User: The target is the mRNA interferase HigB from Acidithiobacillus.

Target sequence: MRVIAVSMLRDFWKLHPSAELPLRAWYGEVVNATWTQPADIKAQYPSAGVLKNRRVVFNIKGNDYRLIVAVSYKLQIIYVKFAGTHKDYDAVDADTVDIS

Starting antibody Fv, numbered sequentially along each chain: VH: EVQLVQSGAEVKKPGESLKISCKGSGYTSTVFFIGWVRQMPGKGLEWMGIIIAGDGYTRYSPSFQGQVTISADKSITTAYLQWSSLKASDTAMYYCARVSTRGGVLLDYWGQGTLVTVSS VL: DIVMTQTPLSSPVTLGQPASISCRSSQSLVDENGTSYLSWLQQRPGQPPRLLIYKASTRASGVPDRFSGSGAGTDFTLKISRVEAEDVGVYYCMQGLDGHITFGGGTKVEIK

Structure prediction before any mutation:
Amino acid sequence: MRVIAVSMLRDFWKLHPSAELPLRAWYGEVVNATWTQPADIKAQYPSAGVLKNRRVVFNIKGNDYRLIVAVSYKLQIIYVKFAGTHKDYDAVDADTVDIS
Amino acid sequence: EVQLVQSGAEVKKPGESLKISCKGSGYTSTVFFIGWVRQMPGKGLEWMGIIIAGDGYTRYSPSFQGQVTISADKSITTAYLQWSSLKASDTAMYYCARVSTRGGVLLDYWGQGTLVTVSS
Amino acid sequence: DIVMTQTPLSSPVTLGQPASISCRSSQSLVDENGTSYLSWLQQRPGQPPRLLIYKASTRASGVPDRFSGSGAGTDFTLKISRVEAEDVGVYYCMQGLDGHITFGGGTKVEIK
Repeated sequence: MRVIAVSMLRDFWKLHPSAELPLRAWYGEVVNATWTQPADIKAQYPSAGVLKNRRVVFNIKGNDYRLIVAVSYKLQIIYVKFAGTHKDYDAVDADTVDIS
Repeated sequence: EVQLVQSGAEVKKPGESLKISCKGSGYTSTVFFIGWVRQMPGKGLEWMGIIIAGDGYTRYSPSFQGQVTISADKSITTAYLQWSSLKASDTAMYYCARVSTRGGVLLDYWGQGTLVTVSS
Repeated sequence: DIVMTQTPLSSPVTLGQPASISCRSSQSLVDENGTSYLSWLQQRPGQPPRLLIYKASTRASGVPDRFSGSGAGTDFTLKISRVEAEDVGVYYCMQGLDGHITFGGGTKVEIK
């Protein structure tokens, strides 16, 4: 699948350097993945949360960071909507947040 | 169960090339994230660098930048460590280890090691 | 580079007695969430290293509960409550806070 926009991941790990390798590992999974439904994501990421509006929340570096994406299964595109600490995540509406 | 199996011991002369391998099995994920560690005879552990096979990303420790090449073939779940011209000071045990990022950056599974001996 | 300093270099211990190994980092290993990213490795004679402890105090799978890790920030301790013959080897602390891994110099545990 394609990831849009990778620059949001780079901007996040500039502020949180310990997130870089975890996010690169996640990116490597996604660019080689062909997920067609939420169950495919849950099979690879059992701790991922399926949300409203075709969104998924991933845990990055254990429970340290949250990554929220919107998924187009038809287009094979992942849209990055949010990257933040656990505290940042608690302060947003995961179903609607968009910091792109 | 995740396992890392490394290629066998090597005896080489200075100036020769070498490529050693680390094959993973038991993976339930497509992520193949491998680090390389050197241990010189009677010495401690030294970080060499990493590869993430998914996007081909490599990062070298400054001491090893330009000294070795780290590569991977994700189709056979194999990482490589390569020298274009070996030196006697490259005599060491070389370990591959799986890098896990789900609980911080860890080295949670290790290969058995490849002994490289470089002598005239 | 974050420098990791281990003490002692060698720890001869009577069988069944406790052992304690210290590791100090040149910089704090605590992230913004309060987690200290320190690992302990065990290397038995003639064997590859093995992960014992991560996040300063969490035991890896299959590690006996006689191994415990403690500390935060820059000062960390690995304790073996009751040393057994199979615990002979070299113990390394390791950090990977920003993905640039560094190791301590190692502490040799041996039975006297």

All structures and binding effects here are predicted by computation rather than measured.

What does heavy Thr101Glu do as a first step?

Reply: It is predicted to weaken binding. Thr101, in CDR-H3, rests against target Pro22. The variant cannot be placed reliably on HigB, so it is only an inference that a charge suits this nonpolar spot poorly.

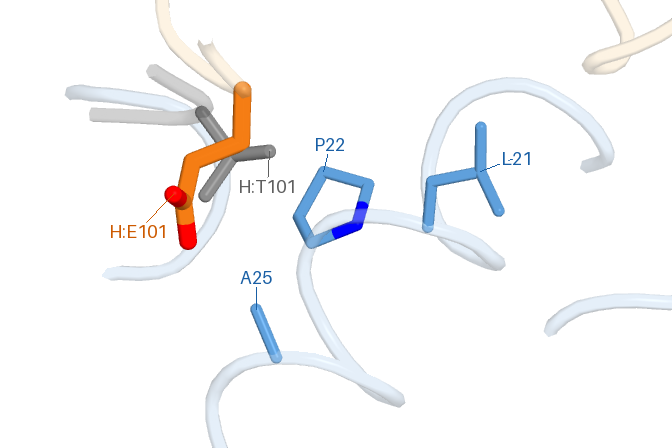
Heavy Thr101Glu near target Leu21, Pro22 and Ala25, with the old side chain gray, the new one orange and target residues blue. Only one of the repeated predictions is pictured each time, with dashes for its possible hydrogen bonds; the description keeps to bonds found in a majority of the models.

User: And heavy Thr101Ala?

Reply: This variant is also predicted to bind more weakly, again without a dependable structure. Alanine may be too small to cover target Pro22 as threonine does. The starting design remains the incumbent.

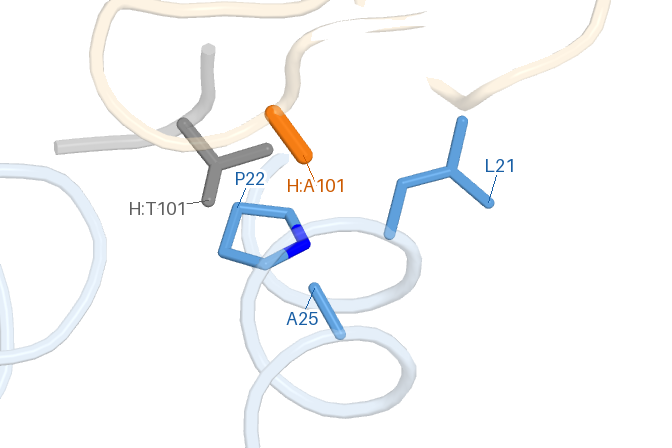
Heavy Thr101Ala beside target Leu21, Pro22 and Ala25.

User: What about heavy Gly54Val + Gly103Glu?

Reply: The pair is predicted to strengthen binding and gives the new incumbent. In CDR-H2, position 54 trades a backbone hydrogen bond to target Asn32 for packing against target Gly28, whose lack of a side chain may leave room for valine. In CDR-H3, Gly103 only grazes target Gly62, and Glu103 finds no lasting partner. Contacts elsewhere with target His16, Leu21 and Tyr27 drop away. Neither substitution can be credited alone.

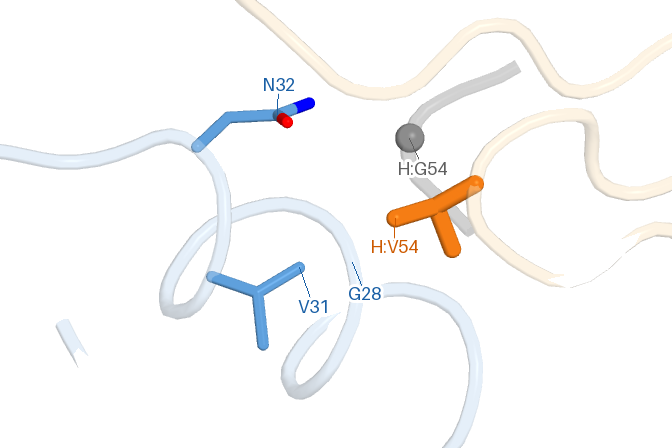
Heavy Gly54Val with target Gly28, Val31 and Asn32.

User: How does heavy Arg102Tyr compare with that?

Reply: Predicted binding is about the same, so the incumbent stays. Arg102, in CDR-H3, forms a salt bridge with target Glu29, hydrogen-bonds to the backbone of target Gln44 and leans on target Tyr45. Tyrosine keeps only the existing backbone-to-backbone hydrogen bond with target Gly62, suggesting that arginine's side chain brings little net benefit.

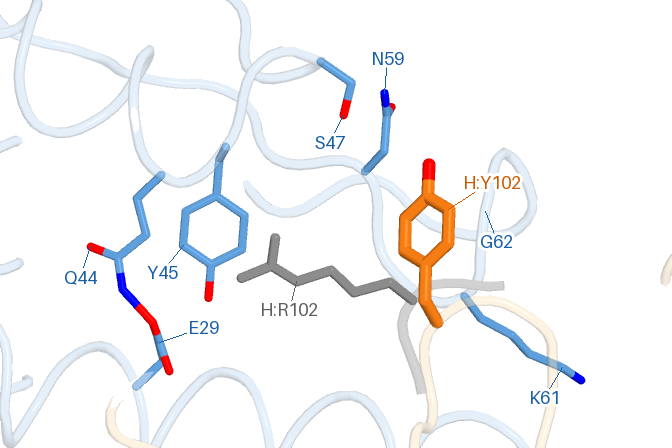
Heavy Arg102Tyr among target residues including Glu29, Gln44, Tyr45 and Gly62.

User: The next step is heavy Val31Tyr + light Tyr37Gln.

Reply: Together they are predicted to weaken binding sharply. Heavy Val31, in CDR-H1, sits against target Ala25, Gly28 and Glu29, while light Tyr37, in CDR-L1, lies against target Lys61. With no trustworthy model of the variant, this step cannot separate their effects.

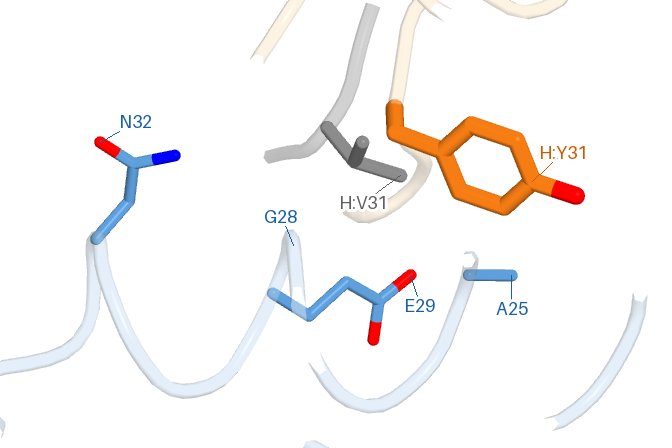
Heavy Val31Tyr facing target Ala25, Gly28, Glu29 and Asn32.

User: What happens with heavy Arg102Asn?

Reply: It is predicted to bind more tightly and becomes the incumbent. Asparagine keeps the backbone bond to target Gly62 and sheds arginine's other contacts. Light Asp31 and Glu32 gain hydrogen bonds to target Ser18 and His16 respectively, while heavy Asp55 loses a salt bridge to target Arg24. Tyrosine keeps the same backbone bond, so the local contacts do not explain asparagine's advantage.

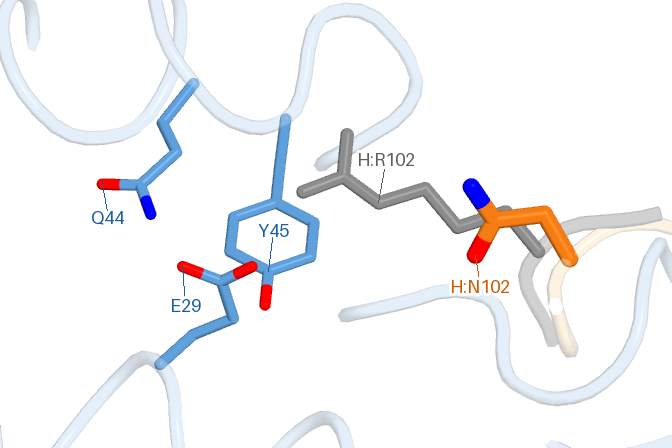
Heavy Arg102Asn with target Glu29, Gln44 and Tyr45.

User: And light Asp31Gly?

Reply: This substitution is predicted to strengthen binding and is carried forward. In CDR-L1, Asp31 bonds to target Ser18 and pairs with target Lys61, but sits near the like-charged target Asp64. Glycine merely brushes Asp64. Light Glu32 gives up target His16, and both it and light Asn33 gain backbone hydrogen bonds to Asp64, with Asn33 also meeting target Asn63. Removing the repulsion probably lets the loop settle closer.

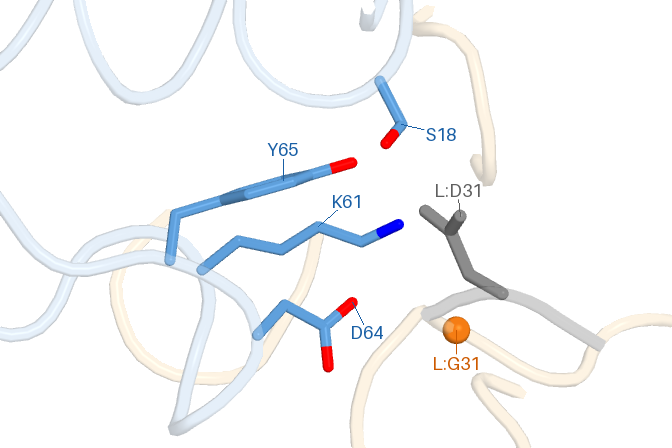
Light Asp31Gly near target Ser18, Lys61, Asp64 and Tyr65.

User: What does heavy Asp55Trp do?

Reply: The variant is predicted to bind far more weakly. Asp55, in CDR-H2, hardly reaches target Arg24, whereas tryptophan touches target Val6, Trp13, Arg24 and Tyr27 and hydrogen-bonds to the Arg24 backbone. These added contacts leave the loss unexplained.

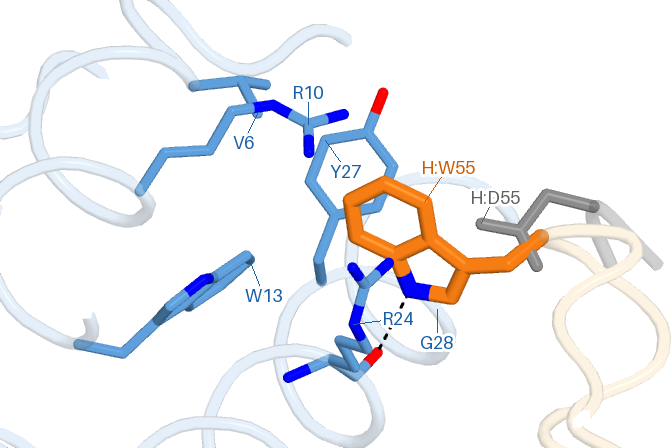
Heavy Asp55Trp amid target residues including Val6, Trp13, Arg24 and Tyr27.

User: How about heavy Val31Arg + Tyr57Trp?

Reply: Binding is predicted to weaken greatly. Arg31 gains a salt bridge to target Glu29 and a bond to the target Gln44 backbone, but loses valine's contact with target Gly28. Heavy Ser29 and Thr30 also lose their hydrogen bonds to Glu29, perhaps displaced by arginine. Either ring at CDR-H2 position 57 lies against target Arg24, though tryptophan may still share the blame.

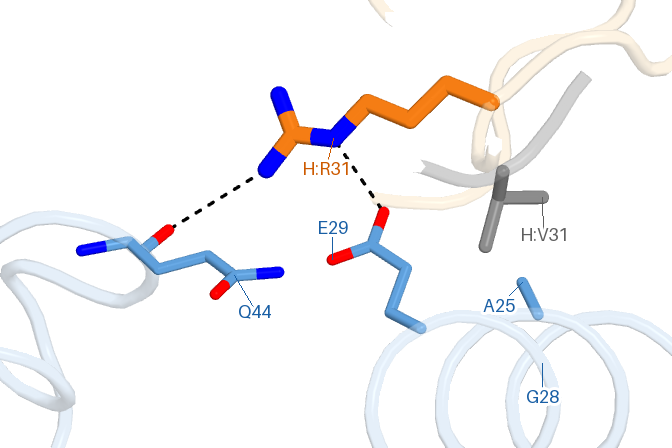
Heavy Val31Arg with target Ala25, Gly28, Glu29 and Gln44.

User: And heavy Val31Ile?

Reply: Predicted binding is essentially unchanged, and valine stays. Isoleucine retains target Gly28 and Glu29, adding contact with target Ala25 and a backbone bond to Glu29. Heavy Ser29 and Thr30 lose their bonds to Glu29, so gains and losses may cancel.

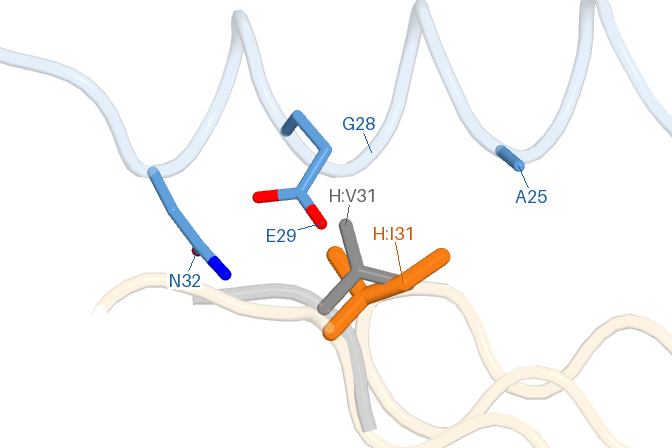
Heavy Val31Ile beside target Ala25, Gly28, Glu29 and Asn32.

User: What about light Tyr37Gln alone?

Reply: It is predicted to weaken binding. Tyrosine nestles against target Lys61 and Asp64, hydrogen-bonding to Asp64 and the Lys61 backbone. Glutamine scarcely reaches Lys61, and heavy Phe33 loses target Ala25. The ring seems to provide both packing surface and reach.

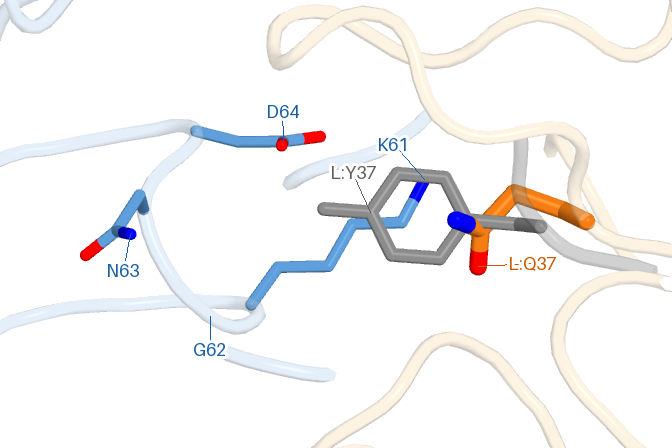
Light Tyr37Gln by target Lys61, Gly62, Asn63 and Asp64.

User: The next step is light Gly99Ala.

Reply: That design is predicted to bind more weakly. Gly99, in CDR-L3, only skims target Leu21. Alanine packs against it, and neighboring residues gain contacts with target Lys61 and Ser18. The contacts do not account for the result; the loop may need glycine's flexibility.

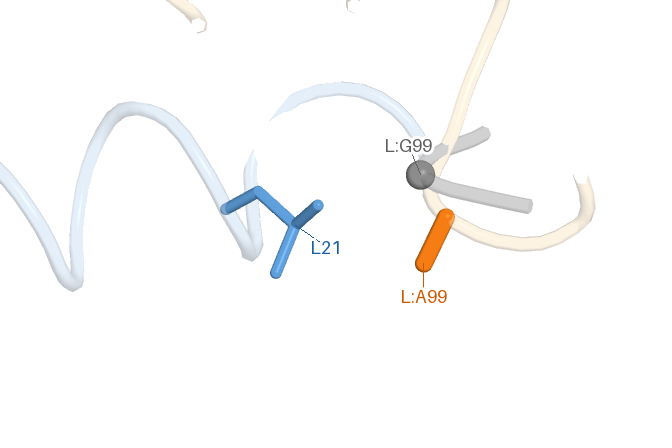
Light Gly99Ala next to target Leu21.

User: What does light Asn33Pro change?

Reply: Proline is predicted to weaken binding. Asn33 touches target Asn63 and Asp64 and bonds to Asp64 through its backbone. Proline keeps only the Asn63 contact, plausibly because it has no backbone NH to donate. Light Glu32 gains a backbone-to-backbone bond with Asp64 but leaves target Tyr65.

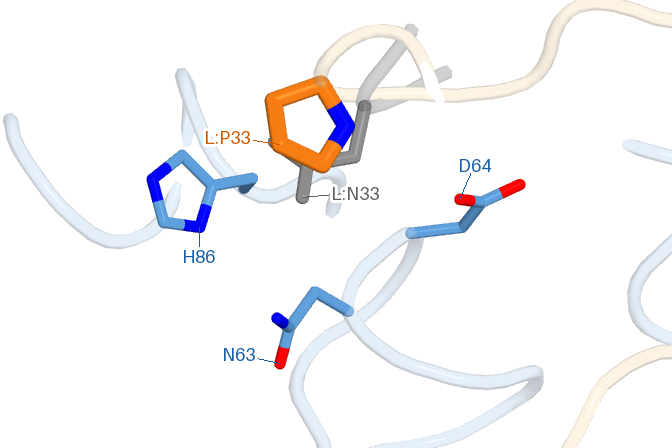
Light Asn33Pro with target Asn63, Asp64 and His86.

User: And heavy Arg59His?

Reply: This variant is predicted to bind much more weakly. Arg59, in CDR-H2, forms a salt bridge with target Glu20 and lies along target Leu21. Histidine holds neither, probably because it is shorter and mostly uncharged.

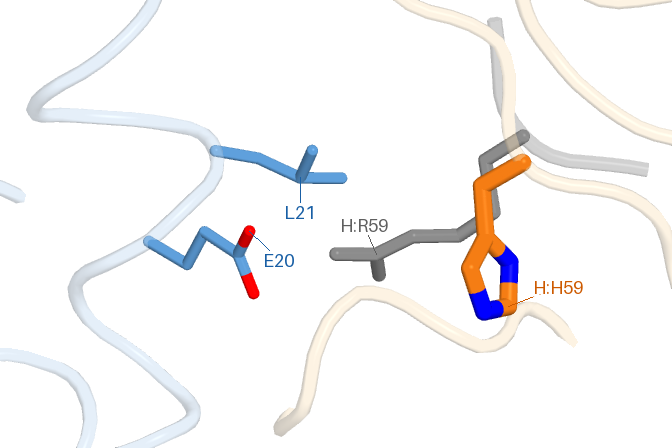
Heavy Arg59His near target Glu20 and Leu21.

User: How does heavy Val31Gln fare?

Reply: It is predicted to weaken binding. Glutamine still touches target Glu29 and adds a backbone bond to it, but loses target Gly28. Valine and isoleucine both cover Gly28, suggesting that this helix face prefers a branched, nonpolar side chain.

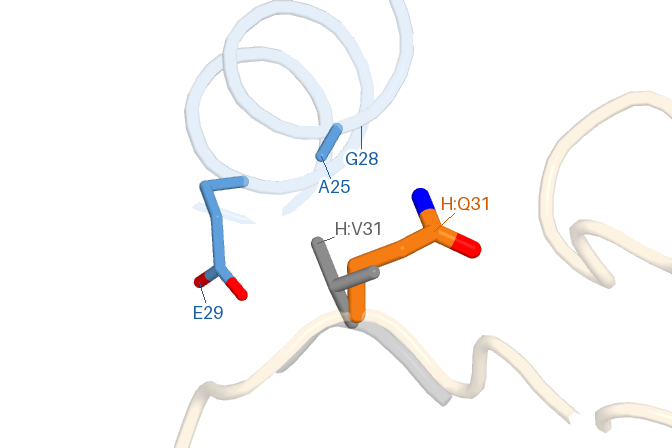
Heavy Val31Gln facing target Ala25, Gly28 and Glu29.

User: What about heavy Ile50Val + Tyr57Gln?

Reply: These CDR-H2 substitutions are predicted to weaken binding severely. Position 50 loses its hold on target Leu21, and position 57 nearly lets go of target Arg24. New contacts, including a salt bridge from heavy Asp55 to Arg24, apparently cannot replace that packing. Each substitution's share is unknown.

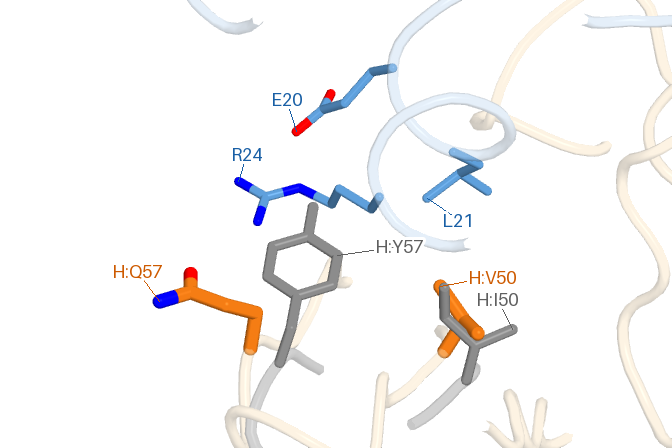
Heavy Ile50Val + Tyr57Gln with target Glu20, Leu21 and Arg24.

User: Which design ranks best overall?

Reply: The incumbent, carrying heavy Gly54Val + Arg102Asn + Gly103Glu and light Asp31Gly, is predicted to bind far more tightly than the start, with a confidently modelled interface.

Its sequence: VH: EVQLVQSGAEVKKPGESLKISCKGSGYTSTVFFIGWVRQMPGKGLEWMGIIIAVDGYTRYSPSFQGQVTISADKSITTAYLQWSSLKASDTAMYYCARVSTNEGVLLDYWGQGTLVTVSS VL: DIVMTQTPLSSPVTLGQPASISCRSSQSLVGENGTSYLSWLQQRPGQPPRLLIYKASTRASGVPDRFSGSGAGTDFTLKISRVEAEDVGVYYCMQGLDGHITFGGGTKVEIK

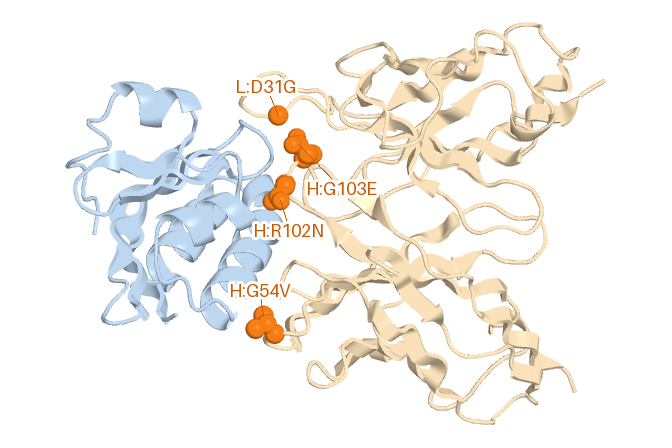
The final complex, with the target pale blue, the binder pale orange and side chains that differ from the start as orange spheres.

User: What does HigB want from a binder?

Reply: Along the target helix from Glu20 to Asn32, the predictions favor a long positive side chain at heavy 59 for Glu20, threonine at heavy 101 for Pro22, and valine or isoleucine at heavy 31 over Gly28. Heavy Phe33, Ile50, Val54 and Tyr57 supply further nonpolar packing, though none is tested alone, and heavy Ser29 and Thr30 hydrogen-bond to target Glu29.

At the target loop from Lys61 to Asp64, they favor tyrosine at light 37, an available backbone NH at light 33, glycine over aspartate at light 31, and asparagine at heavy 102, whose backbone pairs with Gly62.

They disfavor tryptophan at heavy 55, alanine in place of light Gly99, and polar or possibly bulky residues at heavy 31. Extra contacts alone do not ensure tighter predicted binding.